# Designing a minibinder for the arginine repressor

Target, the bacterial arginine repressor: MRKTKVERLDALRKLLSEKEVGDQIEITKLLKDLGFKVTQATISRDLLELGAARVSIRPGVHRYQIISEKNTADIRRRLEIAFRDSVESVNMSGNLMLIRTNPGAAAGVAHAFDQYGFQDVVGTVAGDDTILAVCSDEESCTVLRNKLLPILGNRF

Starting binder: QSASLRALLNILKALQDLFPSDGGPDFKFPNPDEFKDPKSVFDAIEQFLDYAKKNGDFFFSFDLDKLRRLLQ

A model of the two together, with the target as the first chain:
């Protein structure tokens, strides 16, 4: 059975998270051992697509690391900073939450909000200074409000 | 109206309010009151999101699988 590009990228992402590998020839070999038919050129393009960079972890030792990968605590902190720095007010109407931001800040705040990945949220729309967060029902929106309240307090 | 239909209609109405009525000659907003089933509202939302992505001054992030669950 032929393996897909999606399966290859998932395997590569897992490999980079689990191993200290800084050599594309070694990465190519490891993926071949997993059953992927790949060349070093394919791996080089895959690394760029994943946003991976070769970083120094100690003198003379390098590894490829996905630069956009973040742990849960870092994602929570970025959400808190984005909201505290840029959100002016929040209003609710049914299953909708309207988040007002400083001019030009809505896209960045929405990005941090989406990266956090609230289960209560179906989607977001961001303009220049406004984010519409959409929940599946009013109860989900109230749950979202309660999760944001410690961050935003009096801006509700 | 079912709870699913109400939630989907709220989404569609909010999206229409965010988009200027005279901003796009190639897109007509449907009248939300004419929809009677959740699937037709979902299809309208999907069409709007496709239009807005192509023409957008807006950034969108929708989980269509979560949205589709409202149909079930």
């Amino acid at each position: 059975m032929r393996k897909t590009k999606v399966e290859r990228l998932d395997a590569l992402r897992k490999l980079l998270s689990e191993k200290e590998v800084g050599d594309q020839i070694e990465i190519t070999k490891l993926l071949k051992d997993l059953g992927f038919k790949v060349t070093q050129a394919t791996i080089s393009r895959d690394l760029l697509e994943l946003g991976a960079a070769r970083v120094s972890i100690r003198p003379g030792v390098h590894r490829y690391q996905i630069i956009s990968e973040k742990n849960t605590a870092d994602i929570r902190r970025r959400l808190e900073i984005a909201f505290r720095d840029s959100v002016e007010s929040v209003n609710m109407s049914g299953n909708l939450m309207l988040i007002r931001t400083n001019p030009g800040a809505a896209a960045g705040v929405a990005h941090a909000f989406d990266q956090y990945g609230f289960q209560d949220v179906v989607g977001t729309v961001a303009g220049d200074d406004t984010i519409l967060a959409v929940c599946s029902d009013e109860e989900s929106c109230t749950v979202l409000r309660n999760k944001l309240l410690p961050i935003l307090g009096n801006r509700f | 109206q079912s709870a699913s239909l109400r939630a989907l209609l709220n989404i569609l109405k909010a999206l229409q309010d965010l988009f200027p009525s005279d901003g796009g000659p190639d897109f007509k907003f449907p009248n939300p009151d004419e929809f009677k089933d959740p699937k037709s509202v979902f299809d309208a939302i999907e069409q709007f999101l496709d239009y807005a992505k192509k023409n957008g001054d807006f950034f969108f992030s929708f989980d269509l699988d979560k949205l589709r669950r409202l149909l079930q």

All structures and binding effects here are computed predictions, not measurements.

## Design 1: Ala7Gln and Leu15Val

Problem: In the binder's first helix, Ala7 grazes target Asn95 and Ser136, and Leu15 grazes target Val125. Should you prioritize Ala7Gln with Leu15Val?

Solution: No; predicted binding falls, so the start remains the running best. The variant cannot be placed reliably on the target, and neither substitution can be blamed alone.

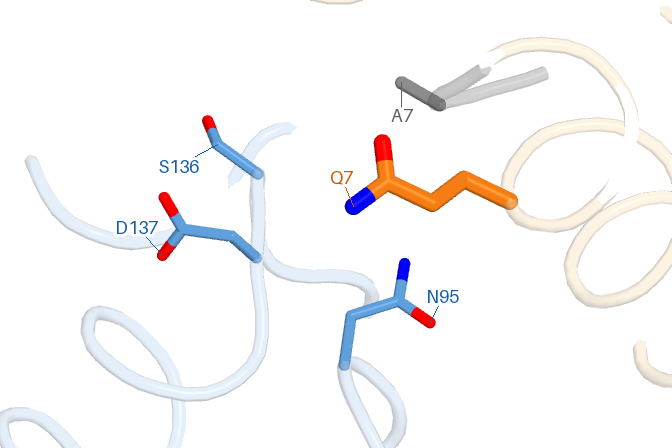
Ala7Gln near target Asn95, Ser136 and Asp137, with the old side chain gray, the new one orange and target residues blue. Only one of the repeated predictions is pictured each time, with dashes for its possible hydrogen bonds; a bond that most other predictions lack is treated as absent in the text.

## Design 2: Ala14Pro

Problem: Binder Ala14, in the first helix, rests against target Leu132. True or false: Ala14Pro would favor binding.

Solution: False; it is predicted to disfavor binding and is dropped. Its contacts are uncertain, but proline lacks a backbone NH and probably disrupts the middle of this helix.

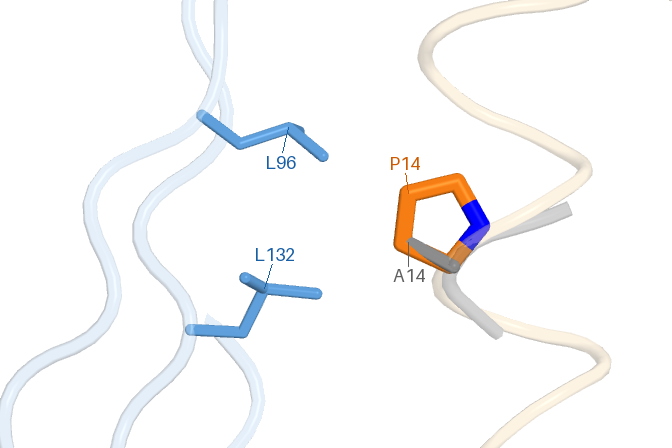
Ala14Pro beside target Leu96 and Leu132.

## Design 3: Asn10Asp and Asp63Tyr

Problem: The binder's first-helix Asn10 hydrogen-bonds to target Asn95, and its loop residue Asp63 pairs backbones with target Val122. What verdict would you give Asn10Asp with Asp63Tyr?

Solution: Unfavorable; modelled binding goes down, and both are discarded. No dependable arrangement emerges. Losing the amide at 10 or the charge at 63 could be responsible.

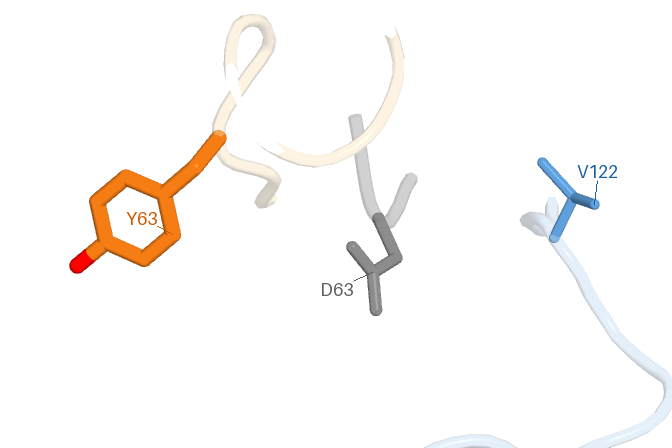
Asp63Tyr near target Val122, overlaid on the earlier design's pose.

## Design 4: Asp22Arg

Problem: Binder Asp22 lies in a loop with no lasting target contact. Statement: Asp22Arg would impair recognition. True?

Solution: Not true; predicted recognition stays about steady, and Asp22 is retained. Arginine finds no regular partner either, which likely explains why reversing the charge matters little.

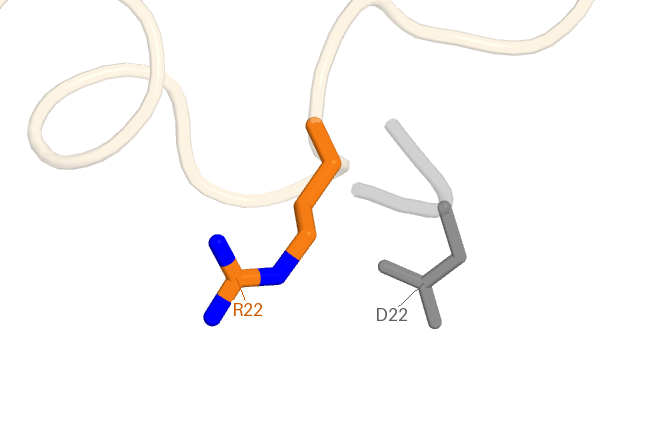
Asp22Arg, with the old binder overlaid on the new pose and no target residue close enough to draw.

## Design 5: Asp57Asn

Problem: The binder's loop residue Asp57 has no consistent target partner. Explain what Asp57Asn does to binding.

Solution: It leaves computed binding roughly unchanged and is not adopted. The charge appears dispensable, although the variant's placement is uncertain.

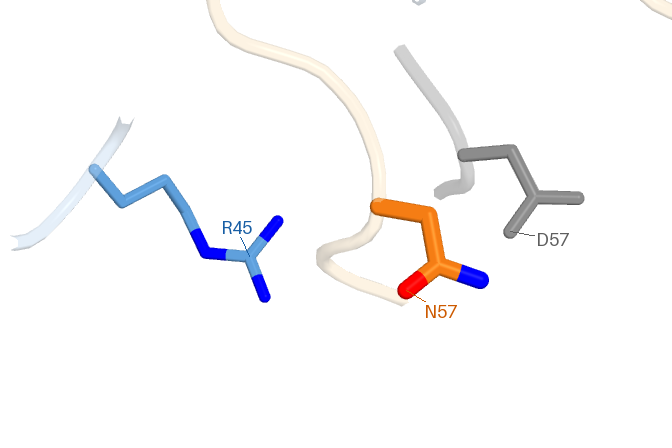
Asp57Asn with target Arg45.

## Design 6: Asp57Ser and Asp63Met

Problem: Of these binder loop aspartates, only Asp63 holds the target, through a backbone hydrogen bond to Val122. Imagine changing only Asp57Ser and Asp63Met. How would affinity compare?

Solution: Predicted affinity is lower than the running best's, so both aspartates stay. The new contacts are unresolved. Both designs replacing Asp63 lose ground, hinting that its side chain matters, but each carries a second substitution.

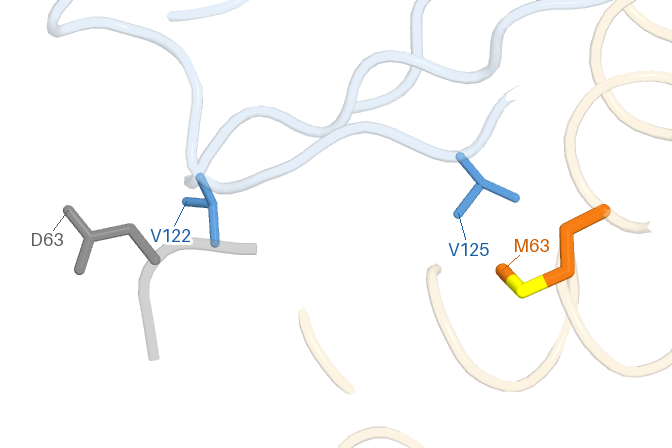
Asp63Met near target Val122 and Val125, overlaid on the earlier design's pose.

## Design 7: Phe59Leu

Problem: Phe59, in the binder's strand, leans on target Ala107 and pairs backbones with target Ala126. Should you prioritize Phe59Leu?

Solution: No particular reason to; expected binding is about the same, and Phe59 stays. Leucine preserves both contacts, while binder Lys66 gains a hydrogen bond to the backbone of target Gln119. The aromatic ring seems unnecessary here.

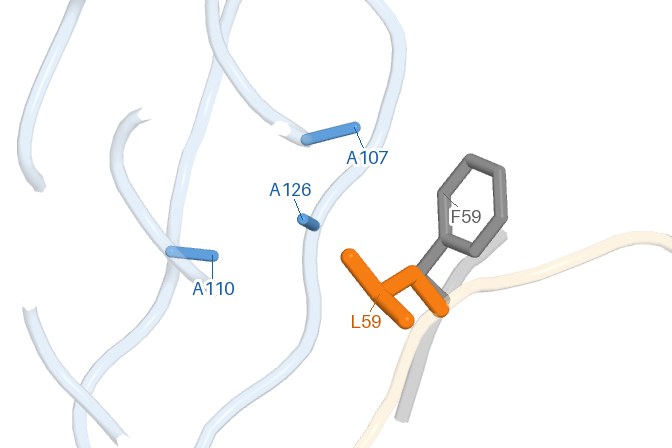
Phe59Leu beside target Ala107, Ala110 and Ala126.

## Design 8: Ala7Pro and Ser61Asn

Problem: Binder Ala7 brushes target Asn95 and Ser136. In the binder's strand, Ser61 hydrogen-bonds to target Asp114 and pairs backbones with target Thr124. True or false: Ala7Pro with Ser61Asn would favor binding.

Solution: True in the prediction, and this becomes the running best. Pro7's backbone hydrogen-bonds to target Asn95. Asn61 keeps serine's bonds and also nestles against Asp114, while binder Phe62 loses contact with target Thr124. The longer amide may fit better, but either substitution could supply the gain.

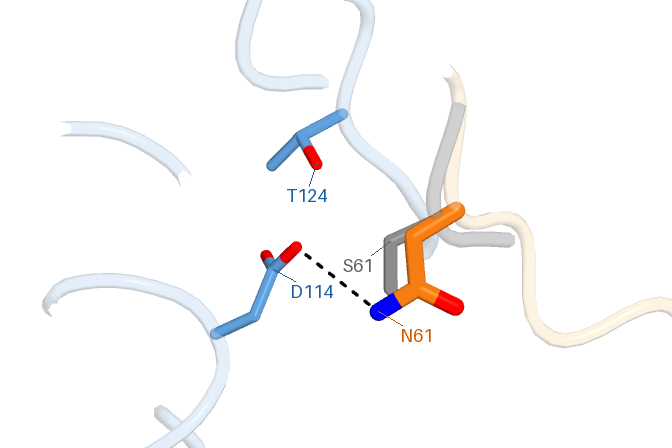
Ser61Asn beside target Asp114 and Thr124.

## Design 9: Leu70Phe

Problem: Leu70, in the binder's third helix, sits against target Ser136. What verdict would you give Leu70Phe?

Solution: Unfavorable; predicted binding goes down, so it is set aside. The binding geometry is uncertain, but a broad, rigid ring may fit poorly here.

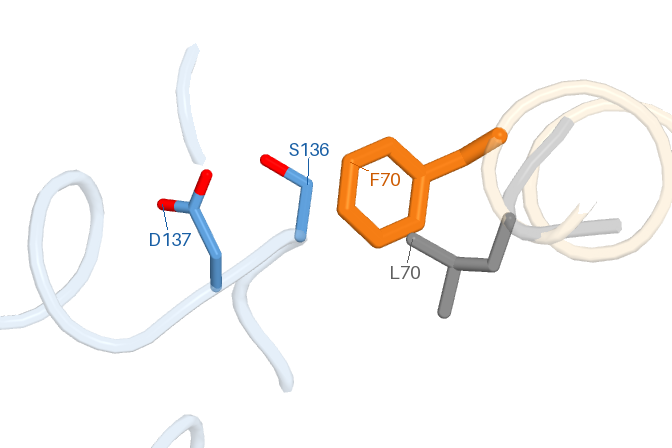
Leu70Phe near target Ser136 and Asp137.

## Design 10: Asn61Thr

Problem: The binder's strand residue Asn61 engages target Asp114 and the backbone of target Thr124. Statement: Asn61Thr would impair recognition. True?

Solution: True; modelled recognition is impaired, and Asn61 stays. No trustworthy complex emerges. Since serine's hydroxyl can bond to Asp114, threonine's extra methyl branch may be the difficulty.

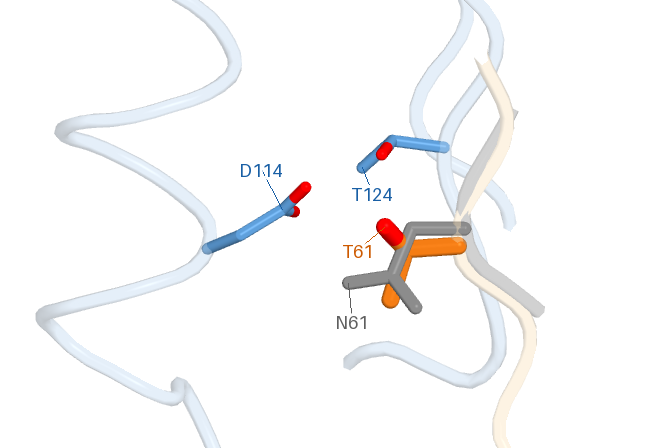
Asn61Thr near target Asp114 and Thr124, overlaid on the earlier design's pose.

## Design 11: Asn10Met, Ala14Phe and Leu70Asn

Problem: On the binder's helices, Asn10 bonds to target Asn95 and touches target Leu96, Ala14 skims target Leu96 and Leu132, and Leu70 meets target Ser136. Explain what Asn10Met, Ala14Phe and Leu70Asn together do to binding.

Solution: They greatly impair predicted binding and are discarded. With no reliable placement, a lost hydrogen bond at 10, crowding at 14 and reduced nonpolar contact at 70 all remain possible causes.

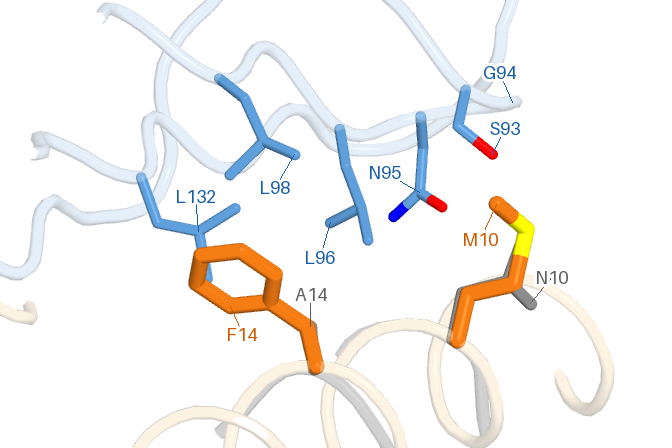
Ala14Phe and Asn10Met near target Asn95, Leu96, Leu98 and Leu132, overlaid on the earlier design's pose.

## Design 12: Lys66Glu

Problem: Lys66, in the binder's third helix, hydrogen-bonds to the backbone of target Val121 and lies against target Val122. Imagine a version differing only by Lys66Glu. How would its affinity compare?

Solution: Expected affinity is lower, so Lys66 stays. Glutamate's contacts are unclear, but it cannot donate a hydrogen bond to a backbone carbonyl as lysine can, which may explain the loss.

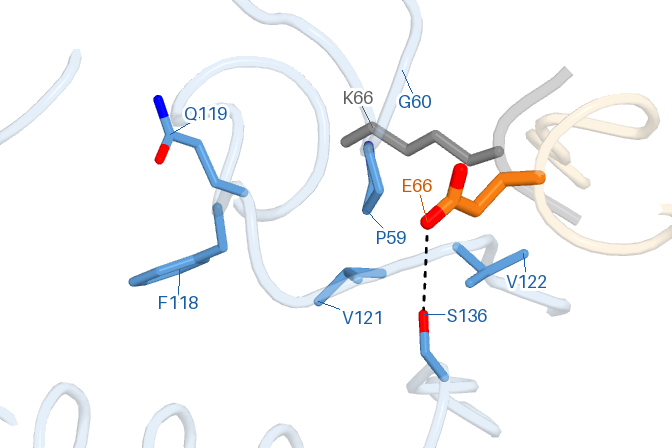
Lys66Glu with target residues including Gln119, Val121 and Val122.

## Design 13: Phe60Val

Problem: Phe60, in the binder's strand, presses against target Val125. Should you prioritize Phe60Val?

Solution: Yes; predicted binding rises greatly, giving a new running best. Val60 still touches Val125, and binder Phe62 regains contact with target Thr124. Valine favors strand geometry, and its smaller size may let the paired strands settle together.

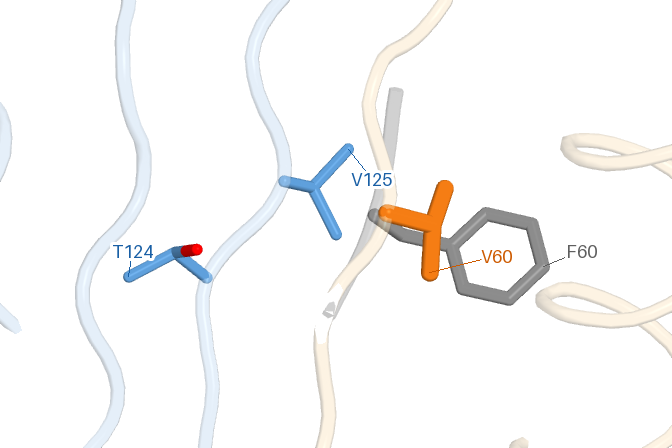
Phe60Val beside target Thr124 and Val125.

## Design 14: Leu70Met

Problem: The binder's third-helix Leu70 contacts target Ser136. True or false: Leu70Met would favor binding.

Solution: True; computed binding improves, and Met70 joins the running best. It touches the same serine, so contacts alone do not explain the gain. A flexible nonpolar chain may adapt better than branched leucine or rigid phenylalanine.

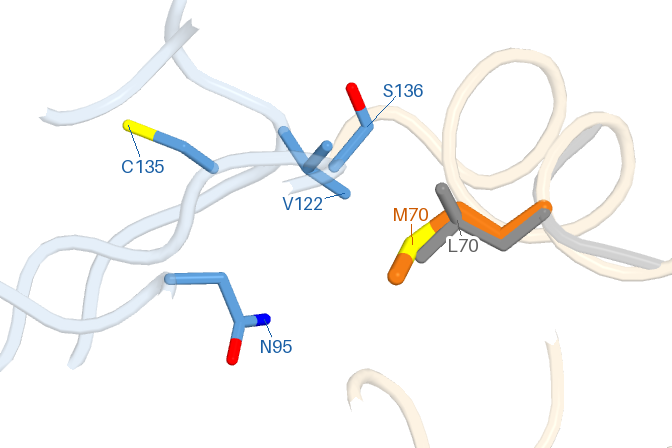
Leu70Met near target Asn95, Val122, Cys135 and Ser136, with the old binder overlaid on the new pose.

## Design 15: Glu34Asp, Ala52Met and Asp57Lys

Problem: The binder's loop residue Glu34 and second-helix Ala52 lack persistent target contacts, while its loop residue Asp57 now grazes target Ala126 and Gly127. What verdict would you give Glu34Asp, Ala52Met and Asp57Lys together?

Solution: Favorable; predicted binding goes up, and all three enter the running best. Met52 reaches target Val125, while contacts at 34 and 57 are unchanged. Binder Leu18 shifts from Val125 to target Leu98, binder Phe58 leaves Val125, and binder Phe19 gains target Val125 and Gly127. This hydrophobic rearrangement may explain the improvement, though no substitution is isolated.

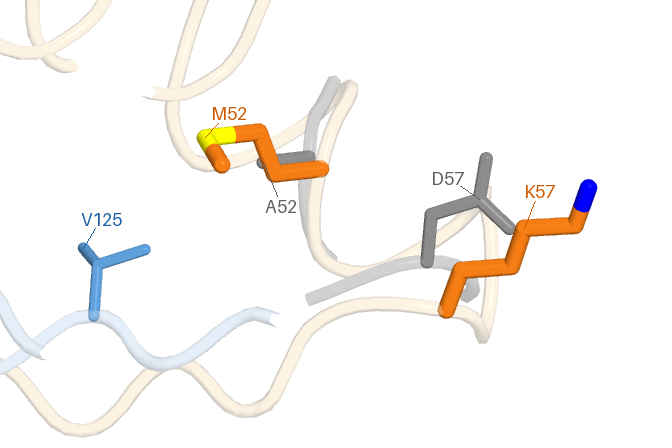
Asp57Lys and Ala52Met with target Val125.

## Design 16: Leu18Arg and Val60Arg

Problem: The binder's first-helix Leu18 touches target Leu98, and its strand residue Val60 touches target Val125. Statement: Leu18Arg with Val60Arg would impair recognition. True?

Solution: True; predicted recognition is severely impaired, and neither is kept. The binder has no convincing placement, plausibly because burying long, charged side chains against a nonpolar patch is costly. Their separate effects are unknown.

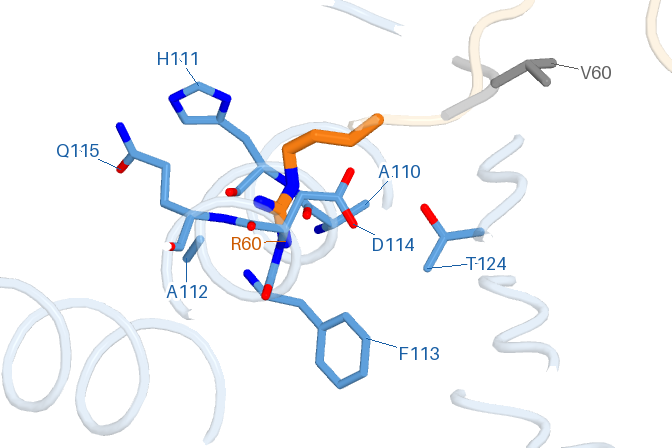
Val60Arg near target Ala110, His111, Asp114 and Thr124, overlaid on the earlier design's pose.

## Design 17: Met52Thr

Problem: Met52, in the binder's second helix, rests on target Val125. Explain what Met52Thr does to binding.

Solution: It impairs modelled binding, so Met52 stays. Threonine makes no sustained target contact. Binder Leu15 and Phe19 lose Val125, while binder Leu18 and Phe58 return to it, with Leu18 leaving target Leu98. This partial reversal suggests that methionine's reach supports the rearranged cluster.

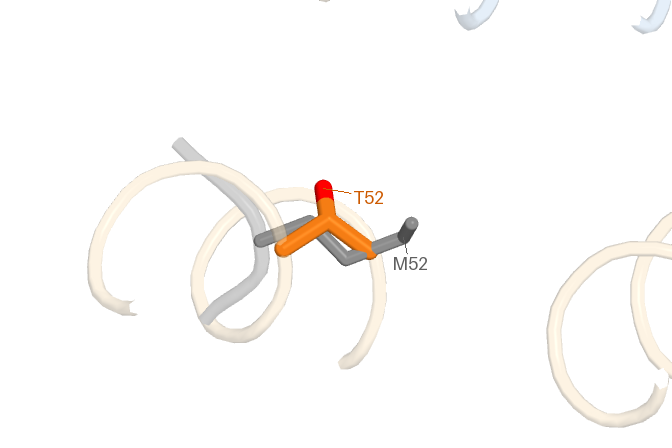
Met52Thr, with the old binder overlaid on the new pose and no target residue close enough to draw.

## What this target wants from a binder

Design 15 is the overall best, with far better predicted binding than the start and a confidently modelled interface. It carries Ala7Pro, Glu34Asp, Ala52Met, Asp57Lys, Phe60Val, Ser61Asn and Leu70Met.

Final binder: QSASLRPLLNILKALQDLFPSDGGPDFKFPNPDDFKDPKSVFDAIEQFLDYMKKNGKFFVNFDLDKLRRMLQ

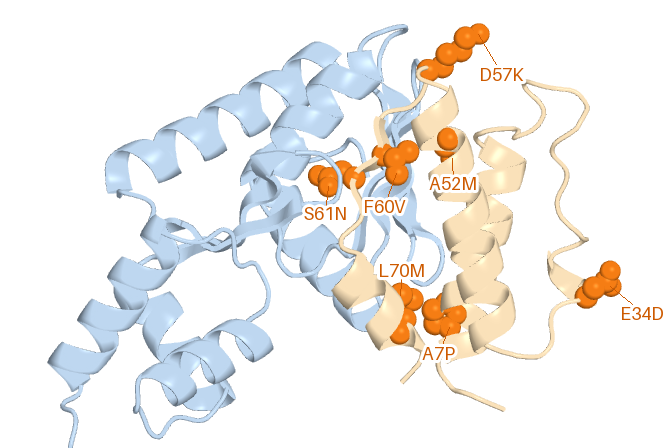
The final complex, with the target pale blue, the binder pale orange and side chains that differ from the start as orange spheres.

The predictions favor a binder whose residues 59, 61 and 63 pair backbones with target Ala126, Thr124 and Val122. Along this stretch, position 59 accepts phenylalanine or leucine, and 60 strongly prefers compact valine to phenylalanine. Binder Asn61 bonds to target Asp114 and Ser56, and binder Asp63 forms a salt bridge with target Arg54.

They also favor nonpolar cover for target Leu98, Val122, Val125, Leu132 and Val134. The binder supplies it through Ile11, Ala14, Leu15, Leu18, Phe19, Phe62 and Leu67, with flexible methionines at 52 and 70. Binder Pro7 and Asn10 add hydrogen bonds to target Asn95, and binder Lys66 bonds to the target backbone at Gln119 and Val121, despite the like charge of target Arg54 nearby.

In the binder, the predictions disfavor proline at 14, threonine at 52 or 61, glutamate at 66 and phenylalanine at 70. On evidence from combined substitutions only, they also caution against arginine at 18 and 60, bulk at 14, and replacing Asn10 or Asp63.